The site on this bacterial molybdate metabolism regulator posed a problem of mixed chemistry. Its largely helical surface put aromatic and aliphatic side chains right beside acidic ones, so a binder had to cover the hydrophobic parts while leaving the carboxylates with water or a suitable partner. All structures and outcomes below were computed, by predicting each complex and scoring its interface, and none was measured.

Target sequence: MAITMYIDQPEKKLDLETTHPHFKEHFKASFYLDKTDVYAPFGYEDGLEVLRRLEEYFSDKSDQGLNLSAFPKYMMETVKKSTYVPAKDDGEERLKQLLAEFGDAVRESDRITVSAALAQIKISGYVLPALRDAALESLHRKIELNRIEQTDTGHADSMFYDLLTFTKDYTSVLPDMWCRHCTE

Starting design, a 66-residue minibinder: MTRLERLAQALADHLKEHGANDEGLPAFAREYDLNPSEVFKILKHIKANPGDFDPEVVGFVNKLLR

At the start, the binder's third helix laid Pro36, Phe40 and Leu43 against a hydrophobic patch that included the target's Phe160, Tyr161 and Leu164. Its second and fourth helices supplied flanking contacts.

## Mutant 1: S37W/K44R

The pair S37W/K44R scored below the starting design. The binder's Ser37 had hydrogen-bonded to the target's His140 and Glu144, while Lys44 had formed salt bridges with the target's Asp89 and Glu137. The mutant could not be placed reliably, so its contacts were unknown. Arginine kept the charge, making the bulky tryptophan a natural suspect, but the two effects were not separated.

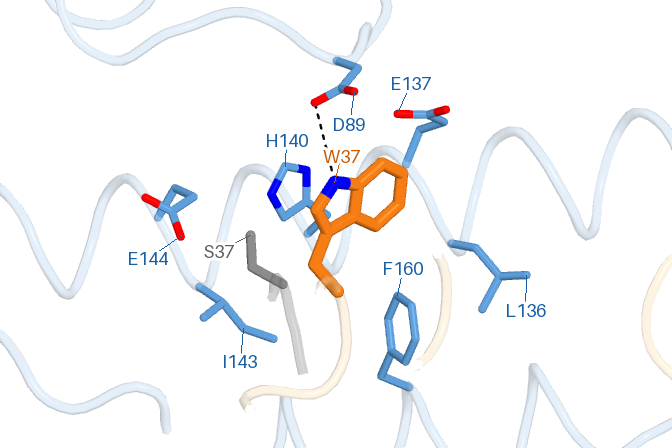
S37W with the old side chain in gray, the new one in orange and target residues, including His140, Ile143 and Glu144, in blue. Dashes in these pictures mark polar contacts in a single prediction; the description keeps to bonds found in a majority of the models.

## Mutant 2: S37R

With S37R alone, predicted affinity fell. The model gave no trustworthy binding mode, although arginine could in principle have paired with the target's Glu144. Together with the tryptophan result, this suggested that the spot suited a small hydrogen-bonding group and had little room for more.

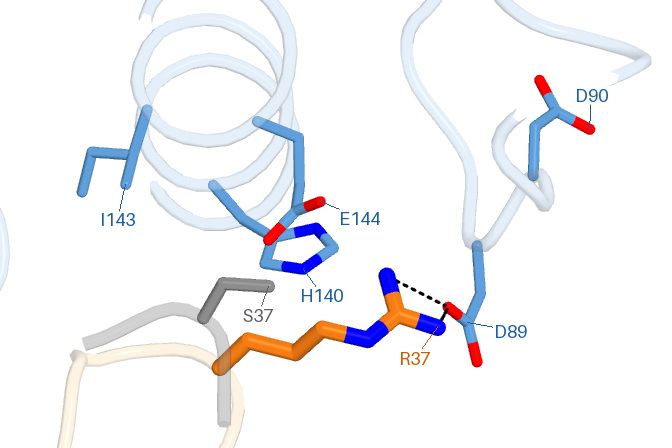
S37R near the target's His140, Ile143 and Glu144.

## Mutant 3: L25K/P36N/R66I

L25K/P36N/R66I was predicted to impair binding severely. The binder's Leu25 had rested on the target's Tyr161, Pro36 had nestled among Ile143, Asp157, Phe160 and Tyr161 of the target, and Arg66 had paired with the target's Asp169. No reliable complex emerged. Putting polar groups on hydrophobic surface and removing a salt bridge could each have contributed.

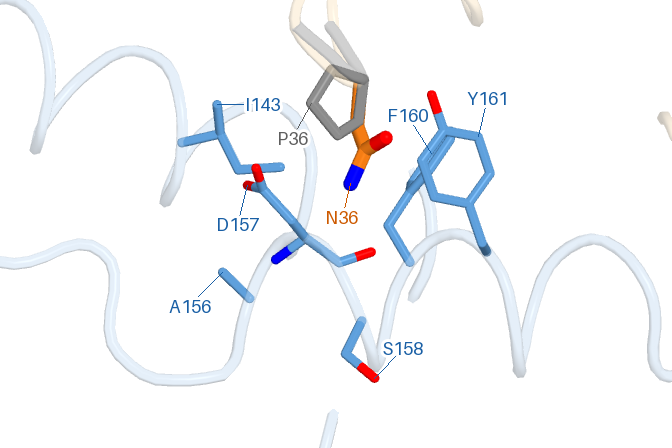
P36N, with the mutant laid onto the earlier design's pose, near the target's Ile143, Asp157, Phe160 and Tyr161.

## Mutant 4: A29Q

Predicted affinity dropped with A29Q. The binder's Ala29 had only grazed the target's Tyr161, and the glutamine mutant's position on the target was uncertain. So light a starting contact did not explain the loss.

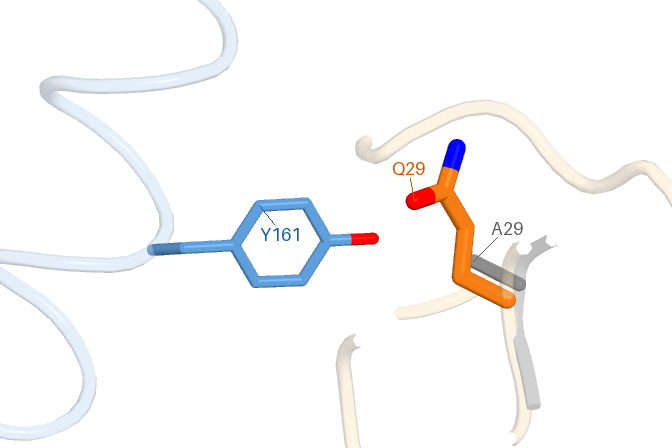
A29Q beside the target's Tyr161.

## Mutant 5: L64M

L64M scored level with the starting design, which was retained. Like leucine, methionine lay against the target's Leu164 and kept a backbone hydrogen bond to the target's Arg132, so either hydrophobic chain seemed adequate. Elsewhere in this model, the binder's Asp22 sat close to the target's Asp162, bringing two negative charges together.

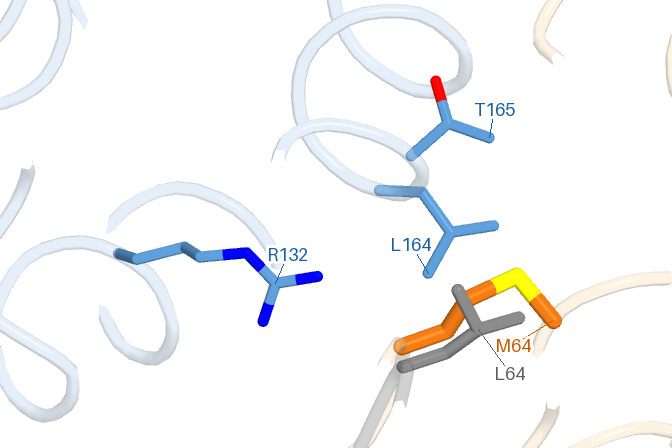
L64M with the target's Arg132, Leu164 and Thr165.

## Mutant 6: L25E/N35L/L64G

The combination L25E/N35L/L64G scored far below the starting design. The binder's Asn35 had merely brushed the target's Ile143 and Arg147, but the two leucines had covered the target's Tyr161 and Leu164. The mutant had no dependable pose. Replacing one leucine with a charge and the other with glycine plausibly cost hydrophobic contact, and glycine may also have loosened the fourth helix.

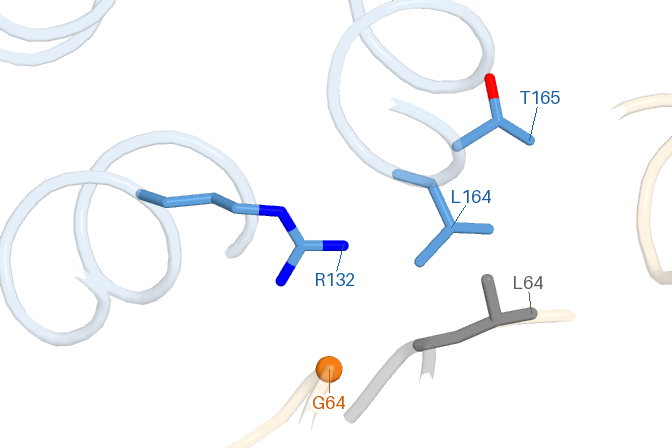
L64G near the target's Arg132, Leu164 and Thr165.

## Mutant 7: H18Y/D22N

Predicted affinity rose sharply with H18Y/D22N, which became the best design so far. The binder's Asp22 had simply leaned on the target's Thr165. Asn22 kept that contact, hydrogen-bonded to the target's Asp162, and reached the target's His26, hydrogen-bonding to its backbone. The binder's Arg66 also switched its salt bridge from the target's Asp169 to Asp133.

Exchanging a carboxylate for an amide probably turned repulsion from Asp162 into attraction. Neither histidine nor tyrosine at binder position 18 touched the target consistently, but an indirect contribution remained possible because the mutations came together.

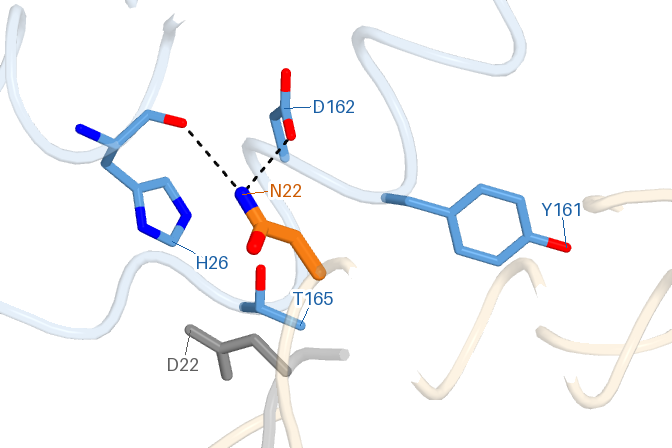
D22N, with the old binder laid onto the new pose, near the target's His26, Tyr161, Asp162 and Thr165.

## Mutant 8: N35K

Added to the H18Y/D22N design, N35K was predicted to impair binding. Both asparagine and lysine only skimmed the target's Arg147 and Tyr161. The binder's Ser37 lost its hydrogen bond to the target's His140, and Arg66 moved from the target's Asp133 to Thr167. A positive charge near Arg147 may have been unfavorable, though no close repulsive contact appeared.

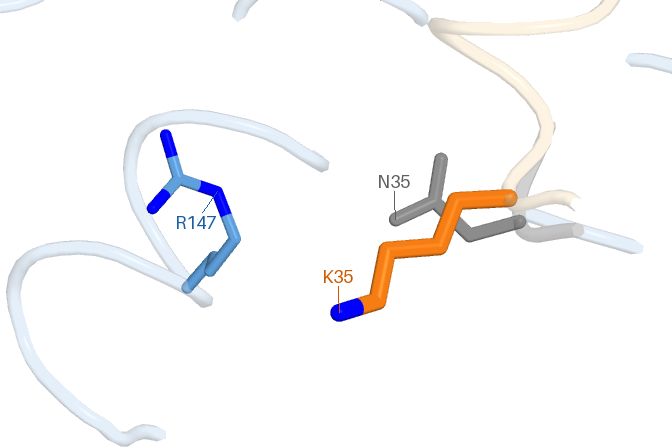
N35K beside the target's Arg147.

## Mutant 9: P26F/P36N

P26F/P36N brought a steep fall in predicted affinity. Both binder prolines had touched the target's Tyr161, with Pro36 also meeting Ile143, Asp157 and Phe160, and the mutant could not be docked with confidence. This second large loss involving Asn36 hinted that a short polar side chain suited the patch poorly, although Phe26 could also have crowded the interface.

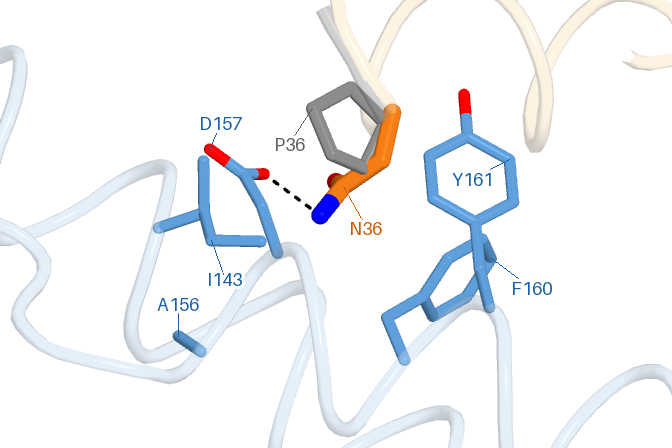
P36N among the target's Ile143, Asp157, Phe160 and Tyr161.

## Mutant 10: N21A

The single mutation N21A scored far below the best design so far. The binder's Asn21 had made only glancing contact with the target's Thr165, and alanine made no lasting contact. Next door, Asn22 lost its hydrogen bond to the backbone of the target's His26, and Arg66 sat less snugly against the target's Asp133.

These changes seemed modest for such a loss. Asn21 lay in the loop just before the second helix, and asparagine often caps a helix's first turn, so its role may have been structural.

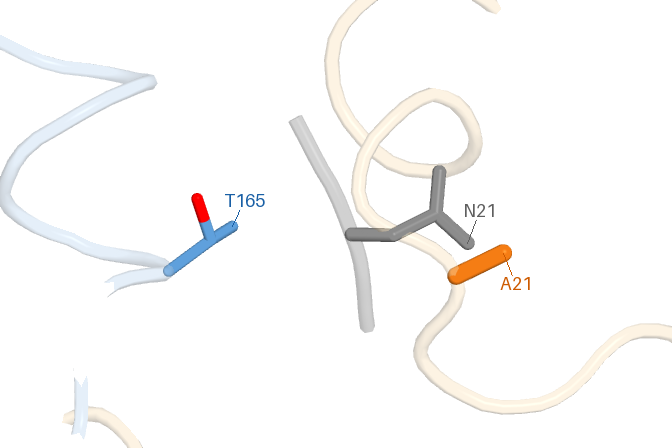
N21A near the target's Thr165.

## Mutant 11: L43N/L64G

Predicted affinity fell heavily with L43N/L64G. Both binder leucines had pressed against the target's Leu164, and Leu64 had also touched Thr165. The prediction settled on no credible complex. The pair probably stripped Leu164 of its hydrophobic cover, though neither mutation was tested alone.

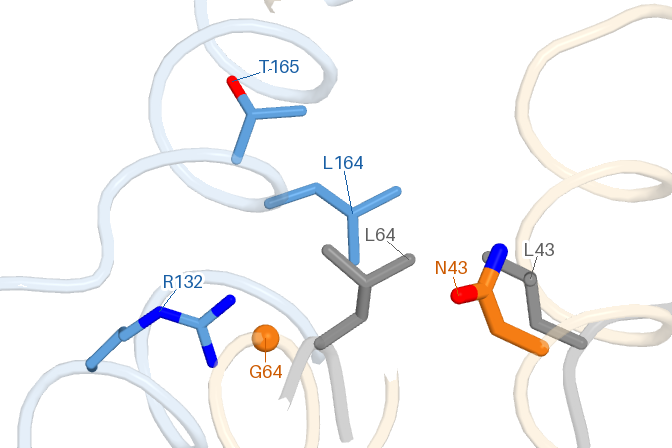
L43N and L64G around the target's Arg132, Leu164 and Thr165.

## Mutant 12: F40Y/L43W

F40Y/L43W scored below the best design so far. Tyr40 kept phenylalanine's contacts with the target's Glu137, His140 and Phe160 and added a hydrogen bond to Glu137. Trp43 met the target's Leu164, as leucine had. Elsewhere, the binder's Leu64 gained contact with the target's Thr167, while Asn22 slipped off the target's Thr165 and Arg66 eased away from the target's Asp133. One of the larger side chains may have shifted the fit.

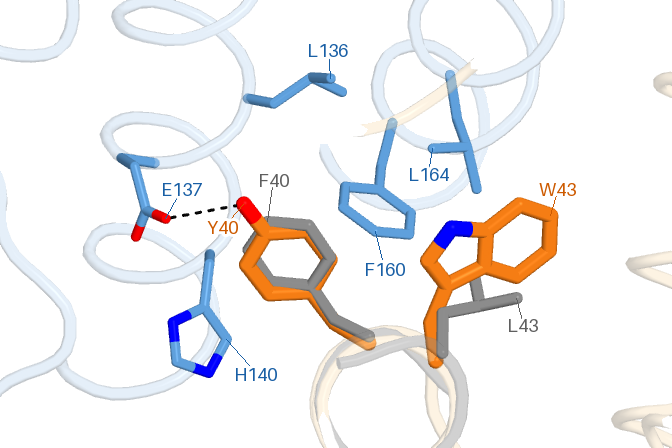
F40Y and L43W with the target's Leu136, Glu137, His140, Phe160 and Leu164.

## Mutant 13: F40Y

On its own, F40Y was predicted to improve binding, and it was carried forward with H18Y/D22N. The ring still lay against the target's Glu137, His140 and Phe160, and its new hydroxyl hydrogen-bonded to Glu137. Tyrosine appeared well matched to a spot that was part aromatic and part acidic. The binder's Arg66 also left the target's Asp133 for Asp169 and the backbone of Thr167.

The comparison traced the previous mutant's loss to L43W, perhaps because tryptophan was too bulky there.

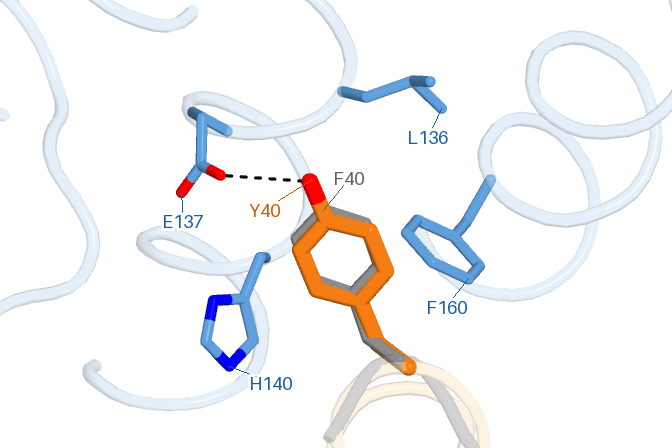
F40Y against the target's Leu136, Glu137, His140 and Phe160.

## Mutant 14: A29K/P36M

A29K/P36M left predicted affinity essentially unchanged and was not adopted. Where alanine had hardly reached the target, Lys29 formed a salt bridge with the target's Asp157. Met36 added a backbone hydrogen bond to that aspartate and kept proline's contacts with Asp157, Phe160 and Tyr161, but not Ile143.

The binder's Ser37 picked up the target's Ile143 and the His140 backbone but lost its hydrogen bond to Glu144. The binder's Asn22 traded its bonds to the target's His26 and Asp162 for a backbone bond with Tyr161. Gains and losses apparently cancelled.

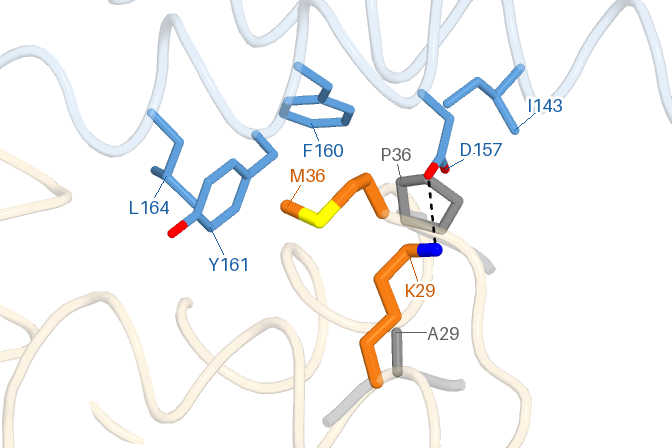
A29K and P36M near the target's Asp157, Phe160 and Tyr161.

## Mutant 15: Q9E

Q9E scored on a par with the best design so far and was set aside. Neither residue at this position in the binder's first helix engaged the target, which probably explained the indifference. The binder's Arg66 lost its hydrogen bond to the backbone of the target's Thr167 at no evident cost.

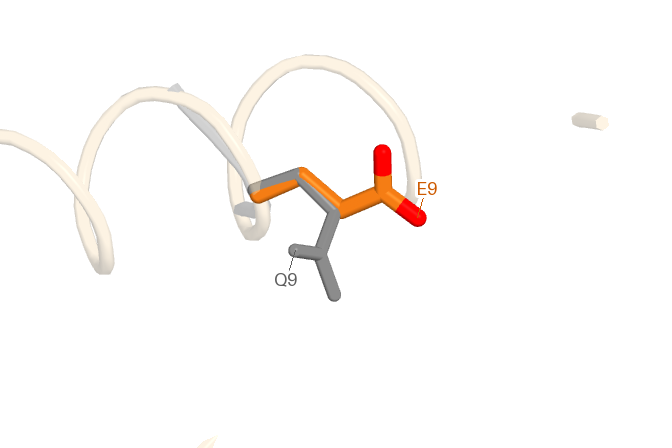
Q9E, with no target residue close enough to be drawn.

## Mutant 16: P26S/P36M/K63M

With P26S/P36M/K63M, predicted affinity held steady, and the best design so far stayed in place. Ser26 touched the target's Tyr161 as proline had, Met36 again made its backbone hydrogen bond to the target's Asp157, and position 63 remained peripheral. The binder's Ser37 and Tyr40 gained contact with the target's Ile143 and Leu136, respectively. Against that, the binder's Leu25 left Tyr161, and Asn22 exchanged partners as in mutant 14, so this looked like another even trade.

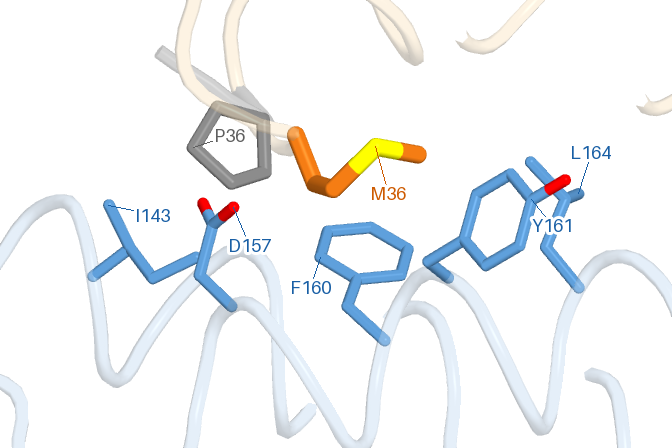
P36M with the target's Ile143, Asp157, Phe160, Tyr161 and Leu164.

## Mutant 17: A20M/Y40H/K44R

A20M/Y40H/K44R was predicted to impair binding greatly. The binder's Ala20 had been at the fringe of the target's Thr165, whereas Tyr40 and Lys44 had both engaged the target's Glu137, with Lys44 also bridging to Asp89. No reliable arrangement was found for the mutant. Histidine's smaller ring may have lost tyrosine's reach, but arginine had now appeared in two losing mutants, and methionine could have disturbed the loop.

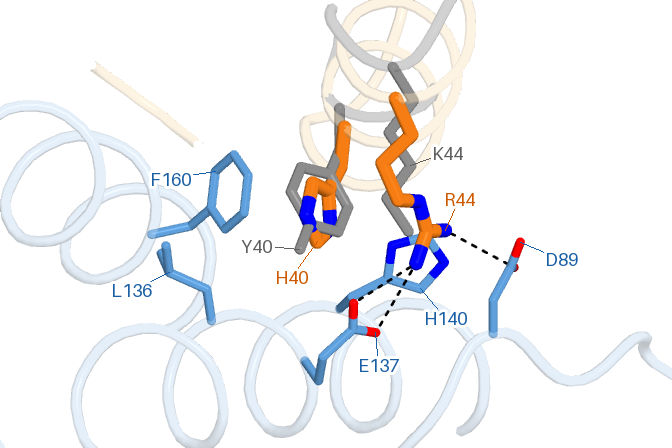
Y40H and K44R near the target's Asp89, Glu137, His140 and Phe160.

## Mutant 18: P26S/A29K/P36M

P26S/A29K/P36M scored above the best design so far and replaced it. Ser26 maintained contact with the target's Tyr161, Lys29 paired with the target's Asp157, and Met36 covered the target's Phe160 and Tyr161 while its backbone hydrogen-bonded to Asp157. The binder's Ser37 gained the target's Ile143 and the His140 backbone. The binder's Asn22 again gave up the target's His26 and Asp162 for Tyr161, and Leu25 lost its contact with that tyrosine.

Only P26S distinguished this from mutant 14, so serine helped in this background, although mutant 16 showed no net gain with it. The contacts did not clearly explain why. Replacing a rigid proline may have let the second helix settle more comfortably around the new interactions.

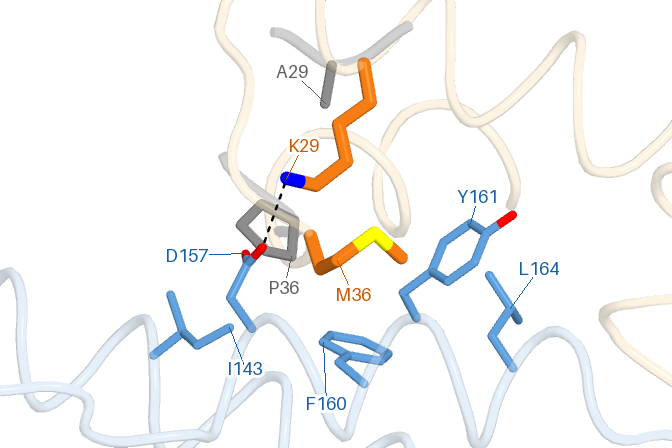
A29K and P36M beside the target's Asp157, Phe160, Tyr161 and Leu164.

## What the predictions favored

The best design overall carried H18Y/D22N/P26S/A29K/P36M/F40Y. It scored far above the start and had a confidently predicted interface.

Final design: MTRLERLAQALADHLKEYGANNEGLSAFKREYDLNMSEVYKILKHIKANPGDFDPEVVGFVNKLLR

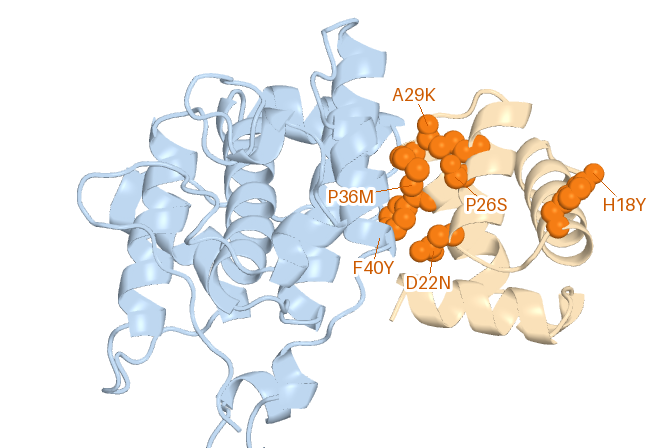
The whole final complex, with the target in pale blue, the binder in pale orange and side chains that differ from the start as orange spheres.

The predictions favored hydrophobic cover for the target's Phe160, Tyr161 and Leu164. That meant proline or methionine at binder position 36, leucine or methionine at 64, and tyrosine at 40, whose hydroxyl also reached the target's Glu137. Leucine was preferred to tryptophan at 43, even though Leu43 made no steady contact in the final model.

Around that core, they favored polar and positive partners for the acidic surface. The binder's Lys44 met the target's Asp89 and Glu137, Lys41 met Glu144, and Lys29 met Asp157, with the gain arriving when Lys29, Ser26 and Met36 were combined. A small serine suited binder position 37 beside the target's His140. Neutral asparagine at 22, introduced with Tyr18, was preferred to an acid near the target's Asp162, and Asn21 was worth keeping despite its slight contact.

The single mutations to avoid were S37R, A29Q, N35K and especially N21A. Combinations containing Asn36, Gly64 or Arg44 also fared poorly, though individual blame remained uncertain. New hydrogen bonds and salt bridges did not by themselves ensure higher predicted affinity, since they often came with losses elsewhere.